Student: The target is an HxlR-family transcriptional regulator from Actinomycetota, possibly just one domain of it. Which site are we looking at?

Tutor: It centers on the target's G39–R42 loop, flanked by helix residues such as E37, E38, A45 and R48 and strand residues E76, R82 and E84. All structures and binding outcomes here are computed, not measured.

Student: The target's sequence is MPTIDAVEAGPGRDTLLRDVMDRIGDKWSMAVICRLEEGPLRFNALRRAVDGITQRMLSITVRRLERDGLITRTVEPSLPPRVEYALTERGGSLHRVLADLVAWTEDNLDAILRDRESYDAAHPEGAATSSPAASQAPRAS

The starting minibinder is GIEDLIELANRAIEVAENGDLEEARRLLRELTKMYFELEDKLTDEAEIDRLFKIYSSTYRRVKRLIKEKAAEQAAAQ

Here is the predicted structure of the unmutated complex.
């Protein structure tokens, strides 16, 4: 008689984890989550709130977030039908992790920049202008 | 109109500041409903943007107050 643990032995669990992390980590998913933390929104309001997103990309993004249980999509019965998006509890918990990361970055940014300057002063030939700014960390507002 | 939204927003902030957390949550739901109703009636981009900014900033502020007051009430027990 198989156990519950034996049933879960599929070879793709690490791949599924990586897929979810890659999808959740893209800038559009993060921006949508951050905006919905500030209240439920309809599609057009959400599109306006996420700078630079196209309608097509927003549609793709909200479908993916809904599929992963990070947002809900609710259709109000009206003419025309109104579609509302809101953060789920799982989505809110993810936002709290993101907010903590931003807060850590903000708290340490000046110190990081000072240490970077000290390092560059001590290693002038190796102080290449690789652009570490913001490509890996959220911007503080 | 937008004046009604502003009045509701101010009430939600006041209630949250007073620590009435269930009423503050209820007023946030009312605020969201009113925001959607008003947004449906507007066509001018500047008015839509103004409405959105009032709603979004109020929601964020009340949610923060609810979290802070809930923590204060839990610590006082």
């Amino acid at each position: 008689m198989p156990t519950i643990d034996a049933v879960e032995a599929g070879p793709g669990r690490d791949t599924l984890l990586r897929d979810v992390m890659d999808r959740i980590g893209d800038k559009w998913s993060m921006a949508v989550i951050c905006r919905l933390e500030e209240g439920p929104l309809r599609f057009n309001a959400l599109r306006r709130a996420v700078d630079g997103i196209t309608q097509r990309m927003l549609s793709i993004t909200v479908r993916r977030l809904e599929r992963d249980g990070l947002i809900t999509r609710t259709v109000e019965p009206s003419l025309p039908p109104r579609v509302e998006y809101a953060l789920t509890e799982r989505g809110g918990s993810l936002h709290r992790v993101l907010a903590d990361l931003v807060a850590w970055t903000e708290d340490n940014l000046d110190a990081i920049l000072r240490d970077r300057e000290s390092y560059d002063a001590a290693h002038p030939e190796g102080a290449a202008t690789s652009s570490p700014a913001a490509s890996q960390a959220p911007r503080a507002s | 109109g937008i004046e009604d939204l502003i009045e509701l927003a101010n009430r939600a902030i006041e209630v949250a500041e007073n620590g009435d957390l269930e009423e503050a949550r209820r007023l946030l739901r009312e605020l969201t409903k009113m925001y959607f109703e008003l947004e449906d009636k507007l066509t001018d981009e500047a008015e839509i943007d103004r409405l959105f900014k009032i709603y979004s900033s109020t929601y964020r502020r009340v949610k923060r107050l609810i979290k802070e007051k809930a923590a204060e009430q839990a610590a006082a027990q």

What does T32->W + Y55->V do, in the binder's second and third helices?

Tutor: Predicted binding is weaker. Neither the start nor this mutant has a reliable pose, so the comparison is tentative and neither mutation can be singled out.

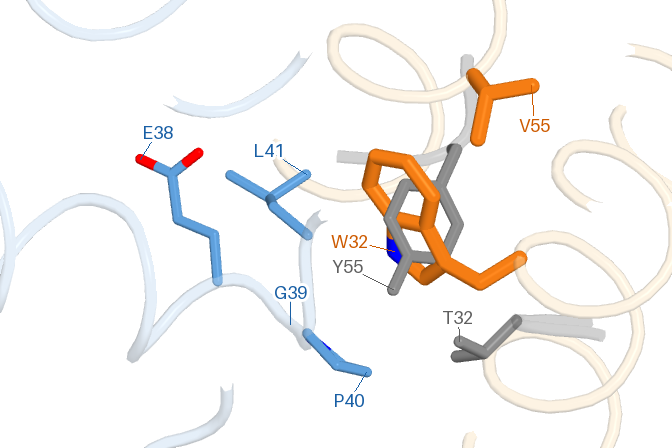
T32->W + Y55->V with target E38, G39, P40 and L41; close-ups show old side chains in gray, new ones in orange and target residues in blue. Only one of the repeated predictions is pictured each time, with dashes for its possible hydrogen bonds; the text counts only contacts that most of the models share.

Student: And E39->K + Y59->K, on the same helices?

Tutor: The pair is expected to reduce affinity. It makes the binder more positive, but the placement is too uncertain to blame charge.

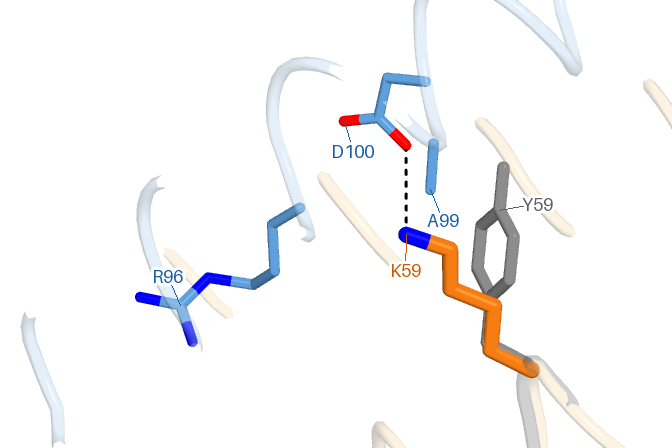
Y59->K with target R96, A99 and D100, the old binder overlaid on the new pose.

Student: What about F36->A, in the second helix?

Tutor: Predicted binding weakens. An aromatic ring is removed, though no dependable pose shows what it might touch.

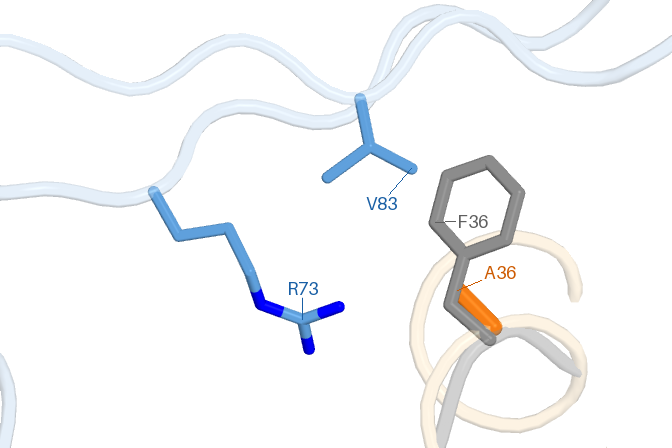
F36->A with target R73 and V83, the old binder overlaid on the new pose.

Student: How does E39->L fare?

Tutor: It is expected to lower affinity. A charge gives way to a hydrophobic group, and the binder still has no settled position.

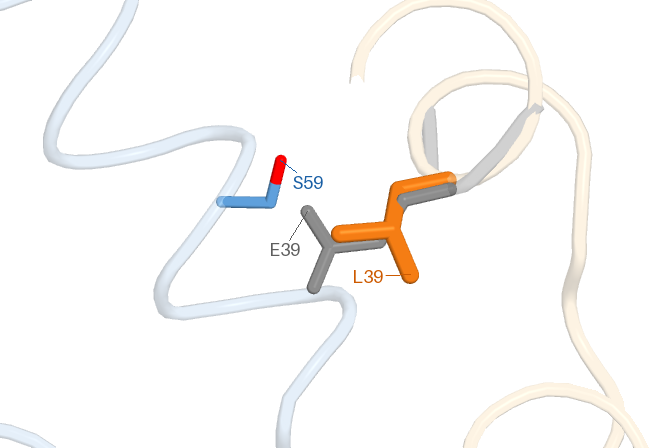
E39->L with target S59, the old binder overlaid on the new pose.

Student: And F36->Y?

Tutor: This mutant has weaker predicted binding. Only a hydroxyl is added, and the uncertain pose offers no explanation.

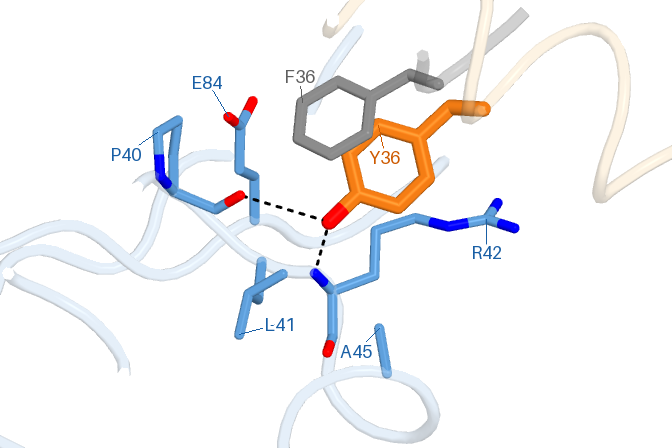
F36->Y with target P40, L41, R42, A45 and E84.

Student: What does T32->S do?

Tutor: Losing that methyl group is expected to reduce affinity, again without a trustworthy pose. The start remains the best design so far.

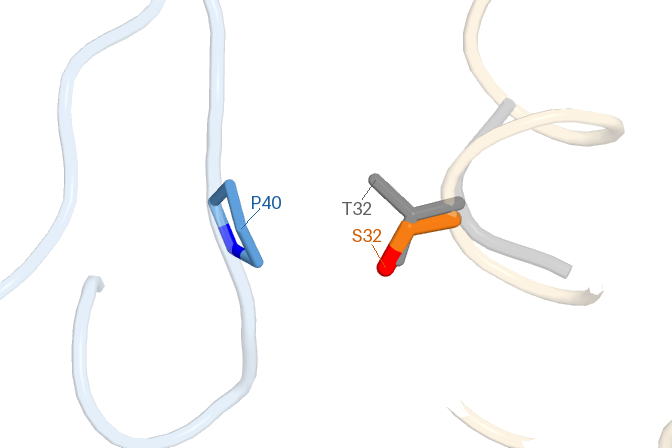
T32->S with target P40.

Student: What about Y35->F + I48->W, in the second and third helices?

Tutor: Predicted binding is stronger, and the binder now docks convincingly. Its W48 lies against target A45 and R48, while its F35 only grazes target L41. A broad indole ring suits an alanine methyl and an arginine's long side chain, so the tryptophan may be an anchor, but neither mutation is tested alone. Both are carried forward in the best design so far.

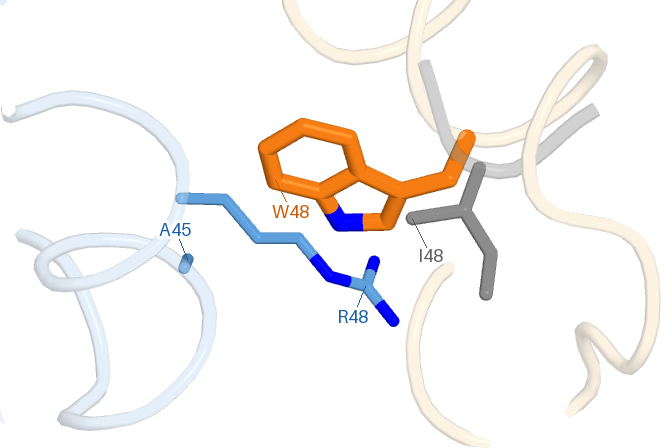
I48->W with target A45 and R48.

Student: On that design, what does K63->F do in the third helix?

Tutor: It is expected to reduce affinity sharply. Binder K63 forms a salt bridge with target E37, which phenylalanine cannot replace, and the mutant's pose becomes unreliable. That charge pair probably helps position the helix.

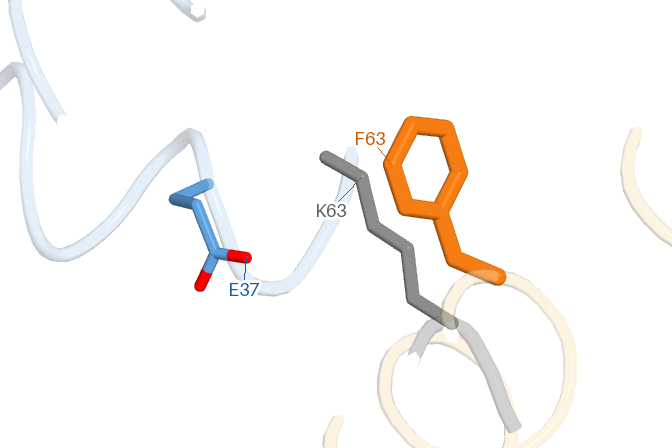
K63->F with target E37.

Student: And F36->L?

Tutor: Predicted binding is much weaker. Binder F36 rests against target P40, L41, R42 and E84, and has a backbone hydrogen bond with R42. With leucine there is no clear docking, so hydrophobicity alone seems insufficient here.

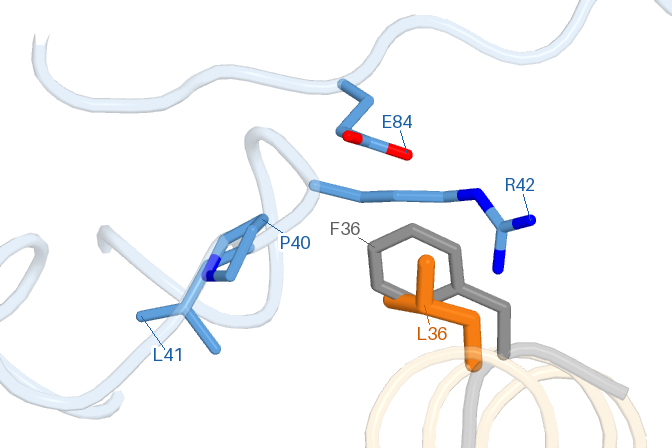
F36->L with target P40, L41, R42 and E84.

Student: How about T32->L?

Tutor: Expected affinity falls steeply. Binder T32 sits against target P40, and with leucine the pose is no longer credible. Leucine could in principle cover a proline, so that contact does not explain the loss.

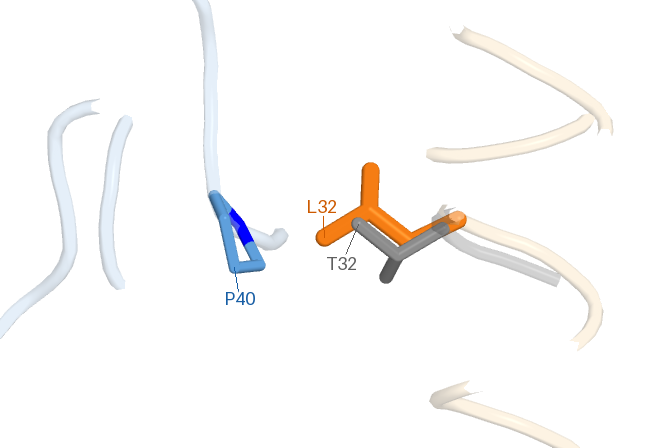
T32->L with target P40, the mutant overlaid on the earlier design's pose.

Student: What happens with Y59->H, in the third helix?

Tutor: Predicted binding is weaker. Either ring lies over target E38, G39 and P40, so the partners are unchanged. Perhaps the smaller, more polar histidine covers this stretch less well.

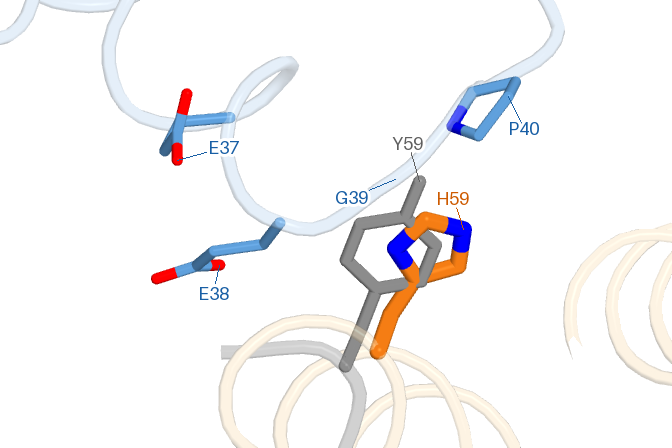
Y59->H with target E37, E38, G39 and P40.

Student: And T32->Y?

Tutor: It is expected to enhance affinity. Tyrosine keeps the contact with target P40, extends to E76 and E84, and hydrogen-bonds to E76. Meanwhile, binder F36 loses touch with target P40 and E84. A long ring with a polar tip plausibly links loop and strands as serine and leucine cannot. Y32 joins the best design so far.

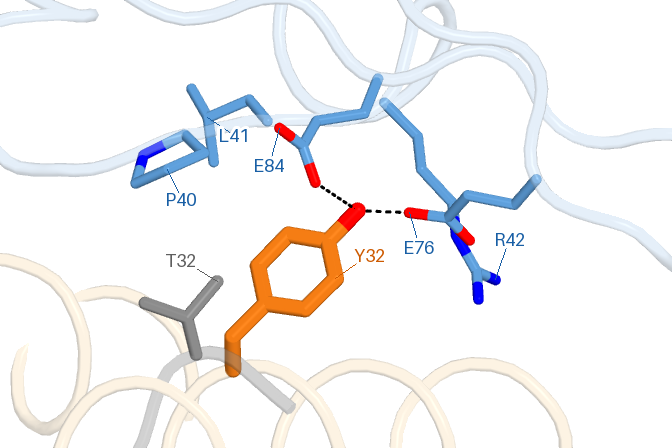
T32->Y with target P40, L41, R42, E76 and E84.

Student: With that in place, what does F35->L + F36->L do?

Tutor: Predicted binding is far weaker. Beforehand, binder F35 brushes target L41, and binder F36 meets target L41, R42 and A45; afterward, the placement is uncertain. F36->L alone is also unfavorable on the earlier design, so it may account for much of this.

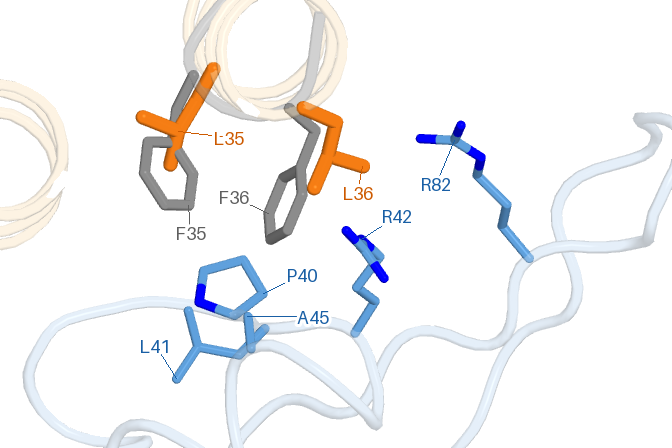
F35->L + F36->L with target P40, L41, R42, A45 and R82.

Student: What about S56->K, in the third helix?

Tutor: It is expected to reduce affinity greatly. Binder S56 nestles against target E38. Lysine might seem a natural partner for glutamate, yet no reliable pose remains. There may be too little room for a long side chain.

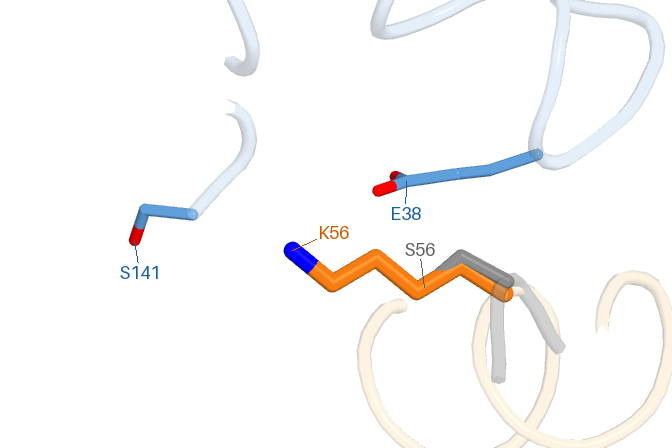
S56->K with target E38 and S141.

Student: And E39->A?

Tutor: Predicted binding is much weaker, and the docking becomes doubtful. Binder E39 makes only glancing contact with target A45, which hardly explains so large an effect. Alanine, leucine and lysine all remove the negative charge, so that charge may matter.

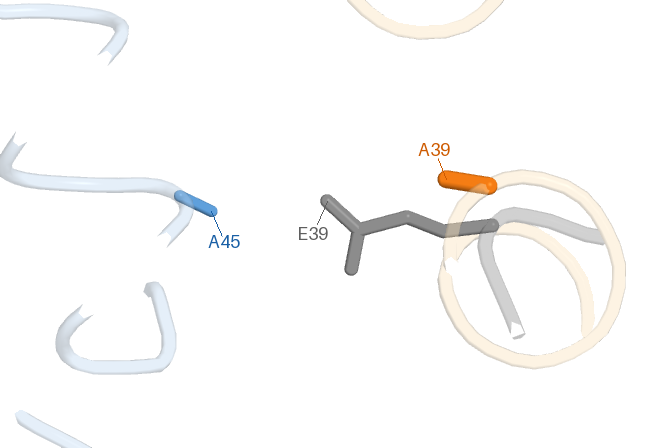
E39->A with target A45.

Student: How does F36->N fare?

Tutor: Predicted binding is far stronger. Phenylalanine touches target L41, R42 and A45, whereas asparagine concentrates on R42, lying against it with both backbone and side-chain hydrogen bonding. Binder E39 also gains a salt bridge to target R42 and fuller contact with A45. A compact amide probably serves this arginine in a way that alanine, leucine and the aromatic rings do not. N36 is kept in the best design so far.

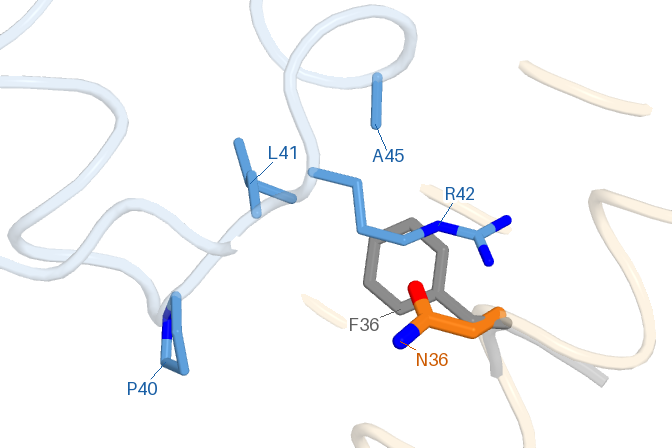
F36->N with target P40, L41, R42 and A45.

Student: What about F52->L + S56->H, both in the third helix?

Tutor: Together they are expected to reduce affinity greatly. Binder F52 spans target R35, L41 and A49, but leucine reaches only A49. Binder H56 keeps serine's contact with target E38 and adds a hydrogen bond to it. Elsewhere, binder F35 settles against target L41, while binder K63 loses its salt bridge to target E37. The losses apparently outweigh the gains, though the mutations' effects cannot be separated.

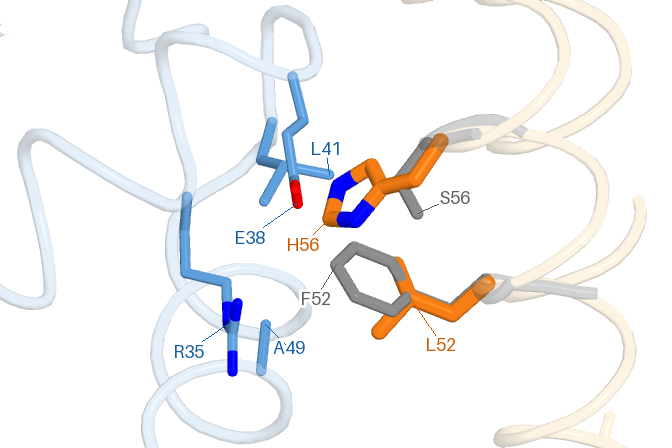
F52->L + S56->H with target R35, E38, L41 and A49.

Student: Which design comes out best overall?

Tutor: The one carrying T32->Y + Y35->F + F36->N + I48->W. It has a confidently modelled interface and far stronger predicted binding than the start.

Its sequence is GIEDLIELANRAIEVAENGDLEEARRLLRELYKMFNELEDKLTDEAEWDRLFKIYSSTYRRVKRLIKEKAAEQAAAQ

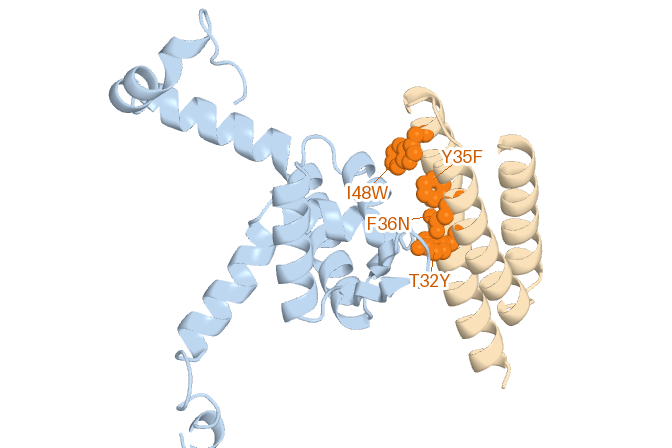
The whole final complex, with the target in pale blue, the binder in pale orange and side chains that differ from the start as orange spheres.

Student: So what does this target want from a binder?

Tutor: On the binder's second helix, the predictions favor side chains that hydrogen-bond or pair charges. Y32 covers target P40 and bonds to E76, while a small amide at 36 and an acid at 39 engage target R42. In the final model, binder D40 also pairs with target R42 and R82, and binder R29 with target E84, though neither position is tested.

On the third helix, they favor aromatic rings: W48 against target A45, R48 and A49, F52 across target R35, L41 and A49, and Y55 and Y59 over the target's loop around G39 and P40. The evidence is most direct for Y59, since the others change only in pairs. A small residue at 56 beside target E38 and a positive one at 63 facing target E37 complete the pattern.

The predictions argue against leucine at binder positions 32 or 36, removing the charge at 39 or 63, enlarging 56, or shrinking the third helix's rings.